# Tuning a helical minibinder against an SRPBCC family protein

The target, an SRPBCC family protein from Geobacteraceae (possibly one domain of it): MLINTFQTLVHAQPATIWKILMDRVENPQNYLHGVESARIVERSAGGVVREMLWEGKRVRERILPEENENRVTHELLEHPIYEGRLITRLVPTSVQNPMAPVDLQIAVELERKSFKVEGLVSTEAELVADIENELQFLKARAEEMERG

The starting design, an 84-residue minibinder: NDEELEAFVDDAEDALSKYVDDEETKENIRKFFKAVKKFGKKLSEEAREKFKYSLYTVVFFLVRELVKIKRVFSFKKKKLEENQ

The predicted pose of the binder on its target:
């Protein structure tokens, strides 16, 4: 992947953002365009397995929240195009000021499953657009919740 | 070869145009990518790879910026609906 990190500043406390990230796990339709249905099919100490119907296609992920590490890992178990993982991180911008904004990051560790490539730029542009849009939804929801 | 470069540039134009609503802007994008294609054909094969990388980077940067603009506007509209 050419672009491997997406980030935005979020004017909310880490706890508020974390709550929004957990809501994204349970309710991806509120954060991702194209989610037609979603359900948790397994819950365990190693996280959850989520199955989605996304734009008519089946997507399965293992999602591991690690609050002590300010990290949520989404490992693709089944996806029509990609394999690998997406890693969401909360990075405080100041150790001394707890009211400083948080750098919310999505690291992309994905590769295409197929070597035959038609529409490579358009296909990755869709992924890029989806991730950026999701990041902006997360930001908006967290900042809205922080204000009340 | 020239066909591979042209296909790449056409793909890049299509990717960017998808996130633009204005017909005048779409036409300007078409004219720009026509010039990009003509310029790219003059490059050596080694230079073409760096050129593709640069074009790819610019396109994805622009797509991200266009998404940010649309998302902010959509958020404002949703907030008004919720307050009704």
């Amino acid at each position: 992947m050419l672009i491997n990190t997406f980030q935005t500043l979020v004017h909310a406390q880490p706890a508020t953002i974390w709550k929004i990230l957990m809501d994204r796990v349970e309710n991806p339709q509120n954060y991702l365009h194209g989610v037609e249905s979603a359900r948790i099919v397994e819950r365990s100490a190693g996280g959850v397995v989520r199955e989605m119907l996304w734009e008519g296609k089946r997507v399965r992920e293992r999602i591991l929240p690690e609050e002590n590490e300010n990290r949520v890992t989404h490992e693709l178990l089944e996806h029509p195009i990609y394999e690998g993982r997406l890693i969401t991180r909360l990075v405080p911008t100041s150790v001394q000021n707890p009211m400083a904004p948080v750098d919310l990051q999505i690291a992309v560790e994905l590769e295409r499953k197929s070597f035959k490539v038609e529409g490579l730029v358009s296909t990755e542009a869709e992924l890029v657009a989806d991730i950026e849009n999701e990041l902006q939804f997360l930001k908006a929801r967290a900042e809205e919740m922080e204000r009340g | 070869n020239d066909e591979e470069l042209e296909a790449f540039v056409d793909d890049a134009e299509d990717a960017l145009s998808k996130y633009v609503d204005d017909e005048e802007t779409k036409e300007n994008i078409r004219k720009f990518f026509k010039a990009v294609k003509k310029f790219g054909k003059k490059l050596s094969e080694e230079a073409r790879e760096k050129f593709k990388y640069s074009l790819y980077t610019v396109v994805f940067f622009l797509v991200r910026e266009l998404v940010k603009i649309k998302r902010v506007f959509s958020f404002k509209k949703k907030k008004l609906e919720e307050n009704q």

The site centered on a target helix running from about Leu120 to Phe137, together with the loop leading into it. Its surface mixed small and hydrophobic residues (Val121, Ala125, Val128, Ala129) with acidic ones (Glu124, Glu126, Glu132). In the starting design, helix 1 of the binder met the beginning of this target helix, while helix 3 lay along it.

All structures and binding outcomes described here were computed from models of the two proteins together, not measured. Each variant was made from, and compared with, the best design so far, called the working design.

## Variant 1: R64T

Arg64, on binder helix 3, packed against target Phe6 and Val128 and formed a salt bridge with Glu132. With threonine in its place, predicted binding was greatly reduced, and no reliable binding mode emerged. Threonine is short and uncharged, so it probably could not reproduce the contacts that held this arrangement together.

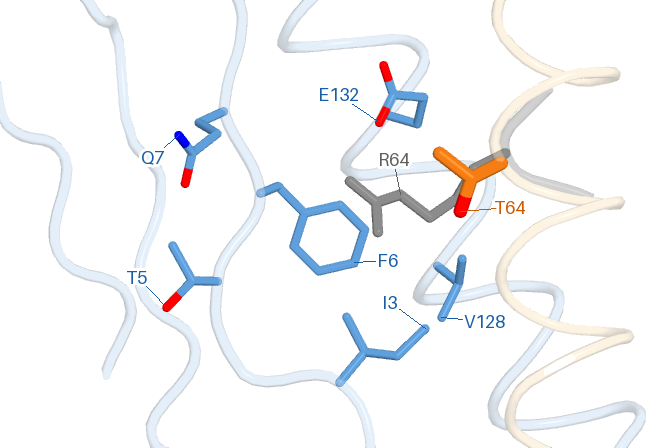
R64T laid onto the earlier pose near target Phe6, Val128 and Glu132, with the old side chain in gray, the new one in orange and target residues in blue. The close-ups each come from a single predicted structure, whose polar contacts are dashed; the text goes by what most predictions agree on, which may be fewer bonds.

## Variant 2: R64F

The same arginine, with its packing and its salt bridge to target Glu132, was changed to phenylalanine. This variant ranked far worse and could not be placed on the target with confidence. An aromatic ring offers plenty of packing surface, but apparently that did not make up for the lost charge and flexibility.

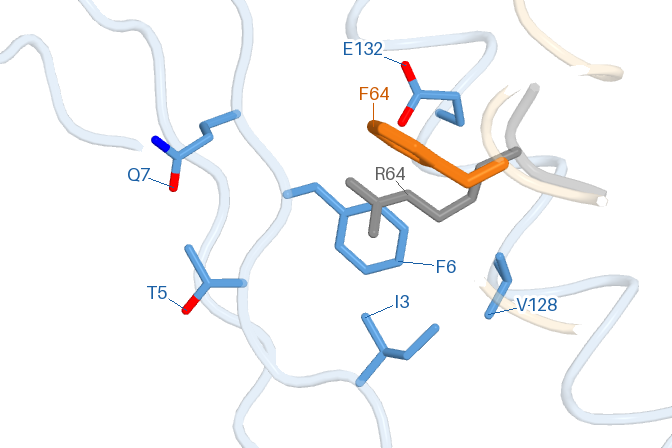
R64F superimposed on the earlier pose, with target Phe6, Val128 and Glu132.

## Variant 3: T57E

Thr57, on binder helix 3, only grazed target Leu2. Replacing it with glutamate left predicted binding essentially unchanged. Glu57 made no persistent contact with the target, suggesting a peripheral position where a charge can face solvent. Threonine was retained.

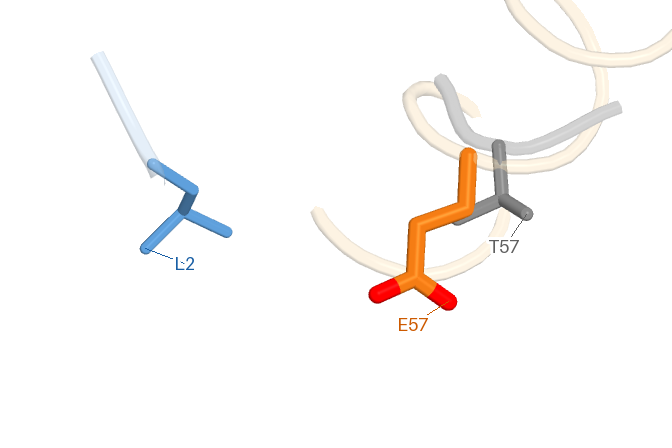
T57E beside target Leu2.

## Variant 4: Y56W

Tyr56, also on helix 3, rested against target Leu2 and Val121 and hydrogen-bonded to Glu124. The tryptophan variant ranked about level with the working design. Trp56 packed against Glu124 but lacked the tyrosine's other contacts, so the larger ring may have traded one modest interaction for another. The mutation was not adopted.

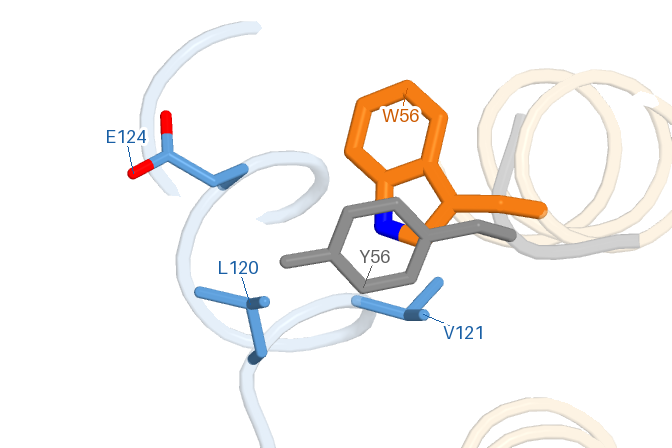
Y56W near target Leu120, Val121 and Glu124, with the old binder laid onto the new pose.

## Variant 5: R64M

Methionine replaced binder Arg64, the residue spanning target Phe6, Val128 and Glu132. The predicted effect was strongly negative, and the binder's position became uncertain. Methionine resembles the long, flexible stem of arginine without its charged tip. Together with variants 1 and 2, this suggested that the starting design depended on that tip.

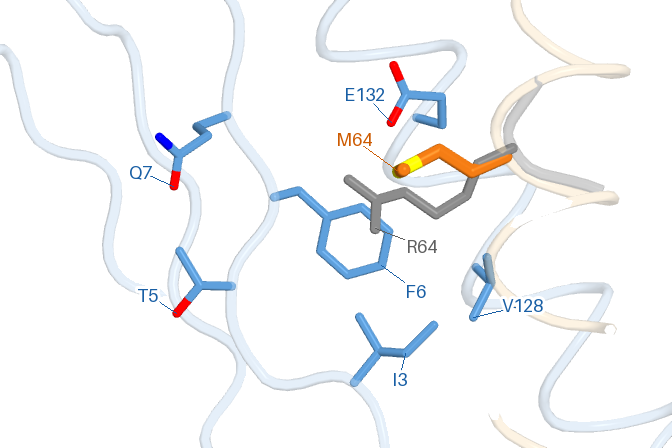
R64M overlaid on the earlier pose among target Phe6, Val128 and Glu132.

## Variant 6: D11E

Asp11, on binder helix 1, packed against target Gly119 and Val121. It hydrogen-bonded to the backbone of Leu120, Val121 and Ser122, and made further hydrogen bonds with Ser122. Lengthening it to glutamate was predicted to destabilize the complex severely, and no dependable pose was found.

Aspartate is well suited to capping the exposed backbone NH groups at the start of a helix. Glutamate has the same charge, but its extra methylene probably put the carboxylate out of register.

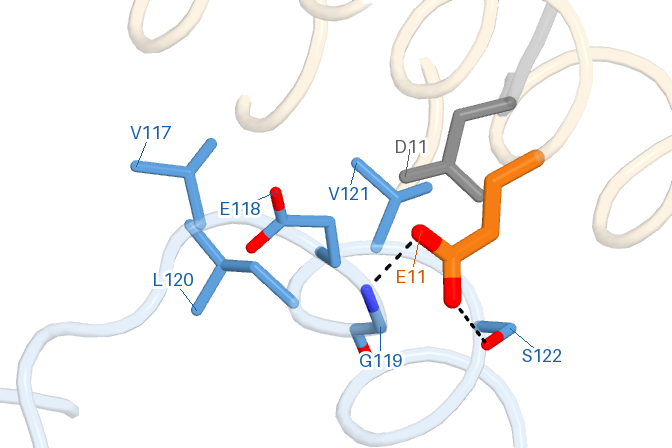
D11E next to the target segment from Val117 to Ser122.

## Variant 7: A12G

The neighboring Ala12 made only marginal contact with target Val121. The glycine variant underperformed in silico, although Gly12 kept that faint contact. The contacts therefore did not explain the result. A plausible cause was glycine's flexibility, which could loosen the helix that presents Asp11.

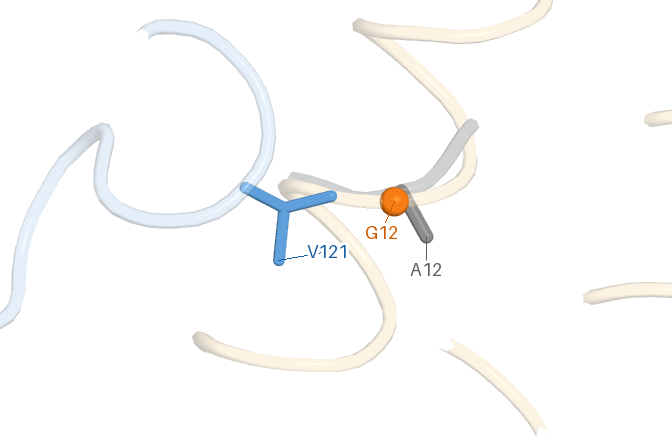
A12G beside target Val121.

## Variant 8: D11F

Binder Asp11, hydrogen-bonded to target Leu120 through Ser122, was exchanged for phenylalanine. Predicted binding fell sharply, with no well-defined complex. A bulky ring cannot replace the carboxylate's hydrogen bonds. Alongside D11E, this implied that the position needed both the chemistry and the short reach of aspartate.

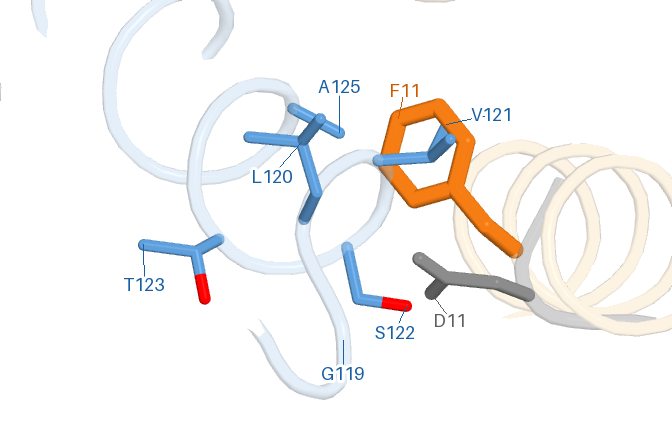
D11F laid onto the earlier pose, near target Gly119 through Thr123 and Ala125.

## Variant 9: S17L

Ser17, on binder helix 1, had no lasting contact with the target. When it was changed to leucine, predicted binding was improved, and S17L became the working design.

Leu17 did not engage the target either, so the benefit was presumably indirect. Leucine favors helices more than serine does and may have steadied the binder's fold. The modeled interface also differed somewhat from the starting one, with binder Phe75 now on the target and Tyr19 against target Glu126.

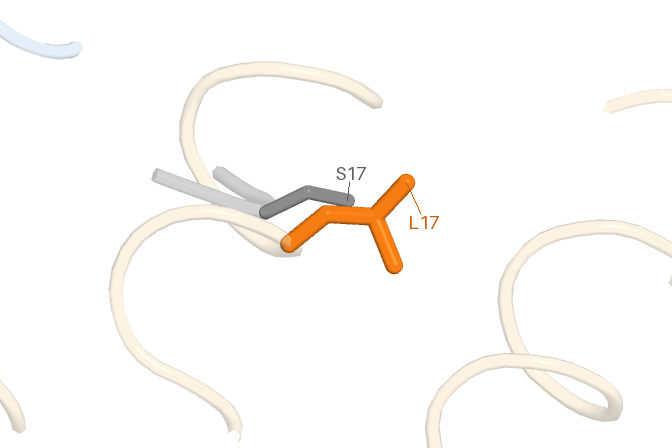
S17L with the old binder laid onto the new pose and no target residue near enough to draw.

## Variant 10: F75E

Phe75, far along binder helix 3, packed against target Asn30, Tyr31, Leu32, His33 and Phe137. Mutation to glutamate gave a variant that ranked worse.

Glu75 made no stable contact, and the binder shifted. Its Phe8 and Asp11 gained packing against target Val121, and the Asp11 backbone gained a hydrogen bond to Ser122. However, Asp11 lost its bond to the Gly119 backbone, and Tyr19 lost its hold on Glu126. The ring had probably anchored this end of the interface on a partly hydrophobic patch that suited a carboxylate poorly.

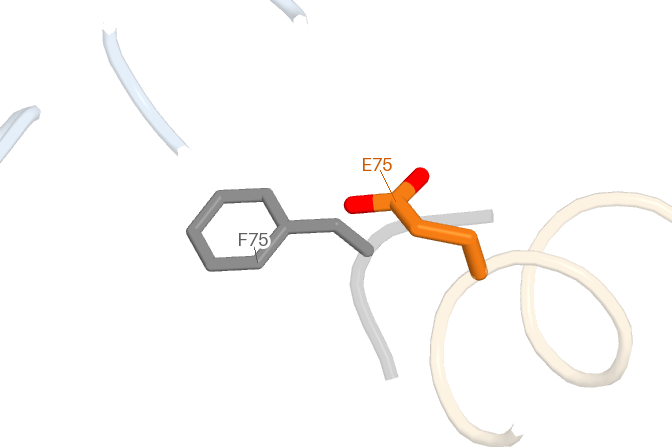
F75E with the old binder superimposed on the new pose and no target residue within drawing range.

## Variant 11: V63A

Val63, on binder helix 3, sat against target Ala125. Trimming it to alanine had a neutral predicted effect. Ala63 only brushed Ala125, while binder Tyr19 gained packing against target Ser122 and Arg71 against Glu126. These additions may have offset the lost bulk. Valine stayed in the working design.

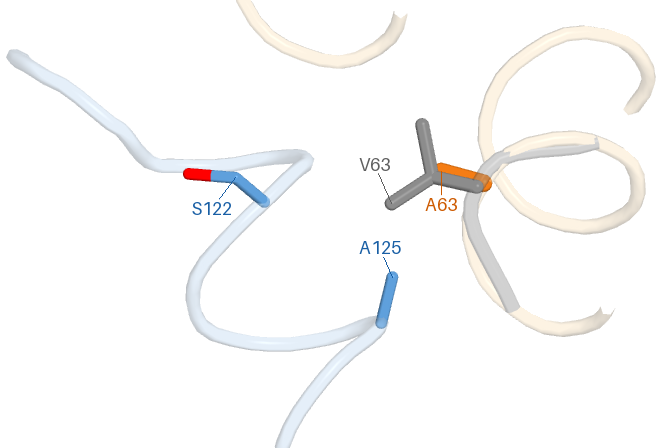
V63A near target Ser122 and Ala125.

## Variant 12: K52L

Lys52, early in binder helix 3, made no consistent contact with the target. The leucine variant outperformed the working design in silico and was carried forward, giving S17L/K52L.

Leu52 also stayed clear of the target. Elsewhere, binder Asp11 gained packing against target Val117, Val59 lost contact with Val121, and Glu65 moved near the like-charged Glu132. These mixed changes offered no clear explanation, though leucine may have improved packing within the binder.

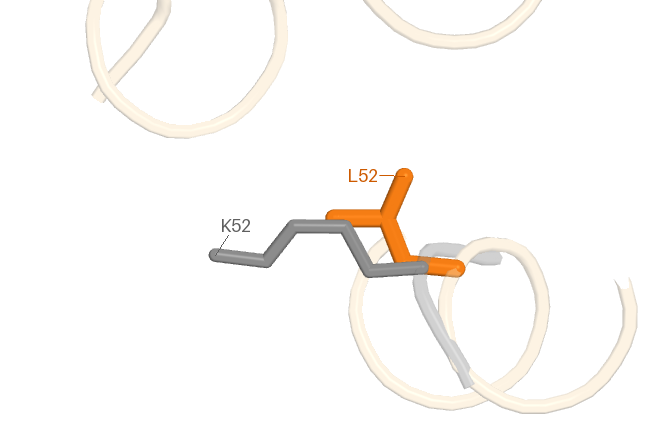
K52L, with no target residue close enough to be shown.

## Variant 13: V63F

Binder Val63, still in contact with target Ala125, was enlarged to phenylalanine. The variant ranked much worse and did not settle into a credible pose. Since alanine had been tolerated, the likely problem was crowding: a ring would not fit where the two helices approached closely.

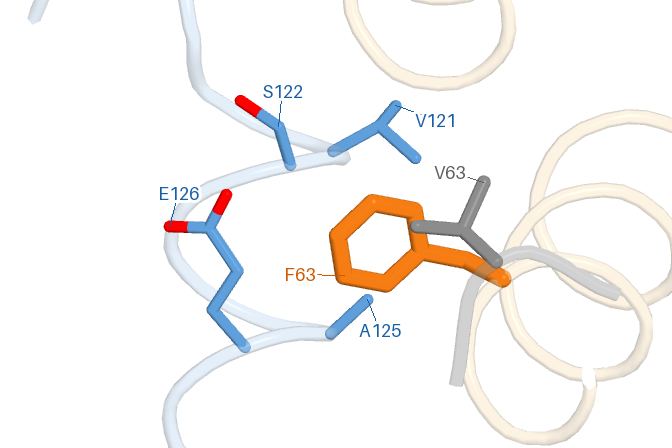
V63F overlaid on the earlier pose, facing target Val121, Ser122, Ala125 and Glu126.

## Variant 14: R64T

In the S17L/K52L design, Arg64 packed against target Val128 and Ala129 and formed a salt bridge with Glu132. Threonine was introduced in this background. The mutation was predicted to stabilize the complex, and S17L/K52L/R64T became the working design.

Thr64 kept the packing against Val128 and Ala129 without the salt bridge, and binder Arg71 gained contact with target Glu126. The same mutation had been very damaging in variant 1. The two leucines may have supported a pose that no longer relied on the arginine, allowing a compact side chain to fit. A mutation's predicted effect can thus reverse as the rest of a design changes.

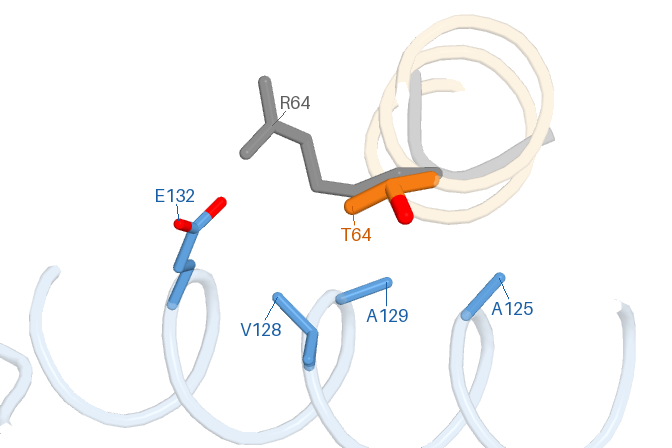
R64T among target Ala125, Val128, Ala129 and Glu132.

## Variant 15: A12G

Binder Ala12, still at the fringe of target Val121, was changed to glycine in the new working design. Predicted binding was greatly reduced, and no trustworthy pose remained. The penalty exceeded that in variant 7. So slight a contact could hardly account for it, which again pointed to weakening of helix 1.

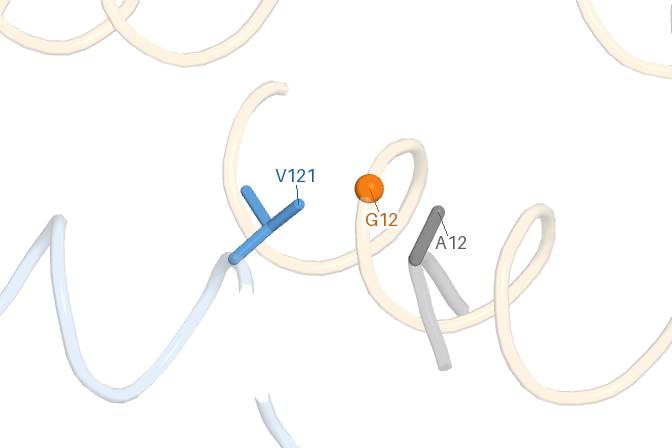
A12G close to target Val121.

## Variant 16: Y19M

Tyr19, on binder helix 1, packed against target Glu126 and hydrogen-bonded to it. The methionine variant underperformed badly in silico, leaving the binding mode unresolved. Methionine lacks both the hydroxyl and the rigid ring. Either loss could have mattered, and this mutation did not separate them.

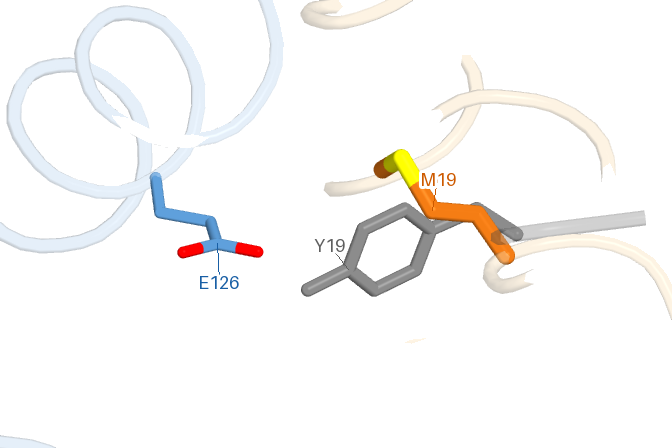
Y19M laid onto the earlier pose beside target Glu126.

## Variant 17: V63D

Aspartate replaced binder Val63 opposite target Ala125. The predicted effect was large and negative. Asp63 still packed against Ala125, but binder Phe8 lost contact with target Val117, and Asp11 lost packing against Val117 and Leu120. Burying a charge against a nonpolar residue on an otherwise acidic helix was probably costly, and it appeared to disturb helix 1 as well.

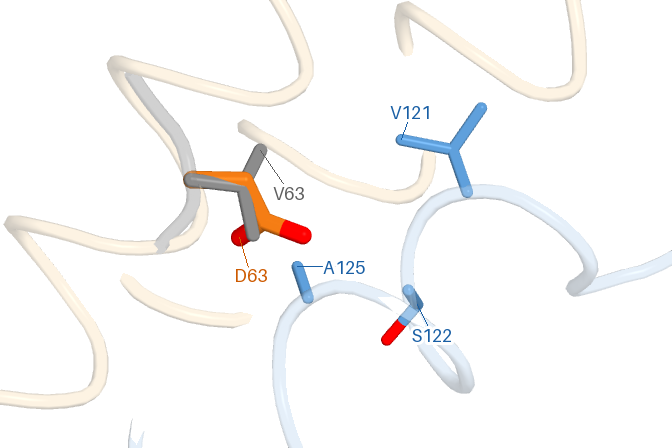
V63D near target Val121, Ser122 and Ala125.

## The resulting design

The best design overall was S17L/K52L/R64T, from variant 14. It ranked far better than the starting design, and its interface was predicted with confidence.

Its sequence: NDEELEAFVDDAEDALLKYVDDEETKENIRKFFKAVKKFGKKLSEEAREKFLYSLYTVVFFLVTELVKIKRVFSFKKKKLEENQ

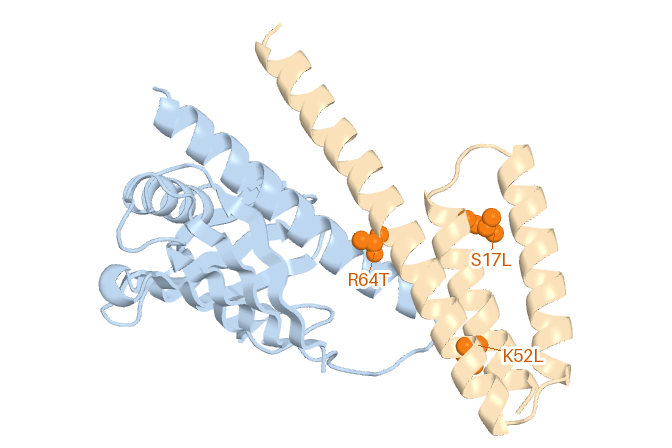
The final complex, with the target in pale blue, the binder in pale orange and the side chains that differ from the start as orange spheres.

## What this target wants from a binder

The predictions favored a binder that held both ends of the target helix. At one end, binder Asp11 hydrogen-bonded to the backbone of target Gly119 through Val121, and neither a longer acid nor an aromatic ring could replace it. At the other, Phe75 rested against target Asn30 and Phe137, where a ring was preferred to glutamate. Between them, Tyr19 engaged target Glu126 and was strongly preferred to methionine.

Along the middle, compact side chains suited the target's Ala125, Val128 and Ala129. Binder position 63 needed a small nonpolar residue, either valine or alanine. Threonine was favored at 64, but only after the two leucines were in place. Position 56 accepted tyrosine or tryptophan, and 57 tolerated a charge. Several other binder contacts were modeled but never tested. Phe8 packed against target Phe115 and Val117, and Phe60 against Glu124, Ala125 and Val128. Lys18, Lys68 and Arg71 formed salt bridges with Glu126, Glu132, and Glu55 and Asp130, respectively.

Away from the interface, the predictions favored leucine at 17 and 52, possibly because it supported the binder's fold. They argued against glycine at 12, a bulky ring or an acid at 63, and giving up the side chains of Asp11, Tyr19 or Phe75.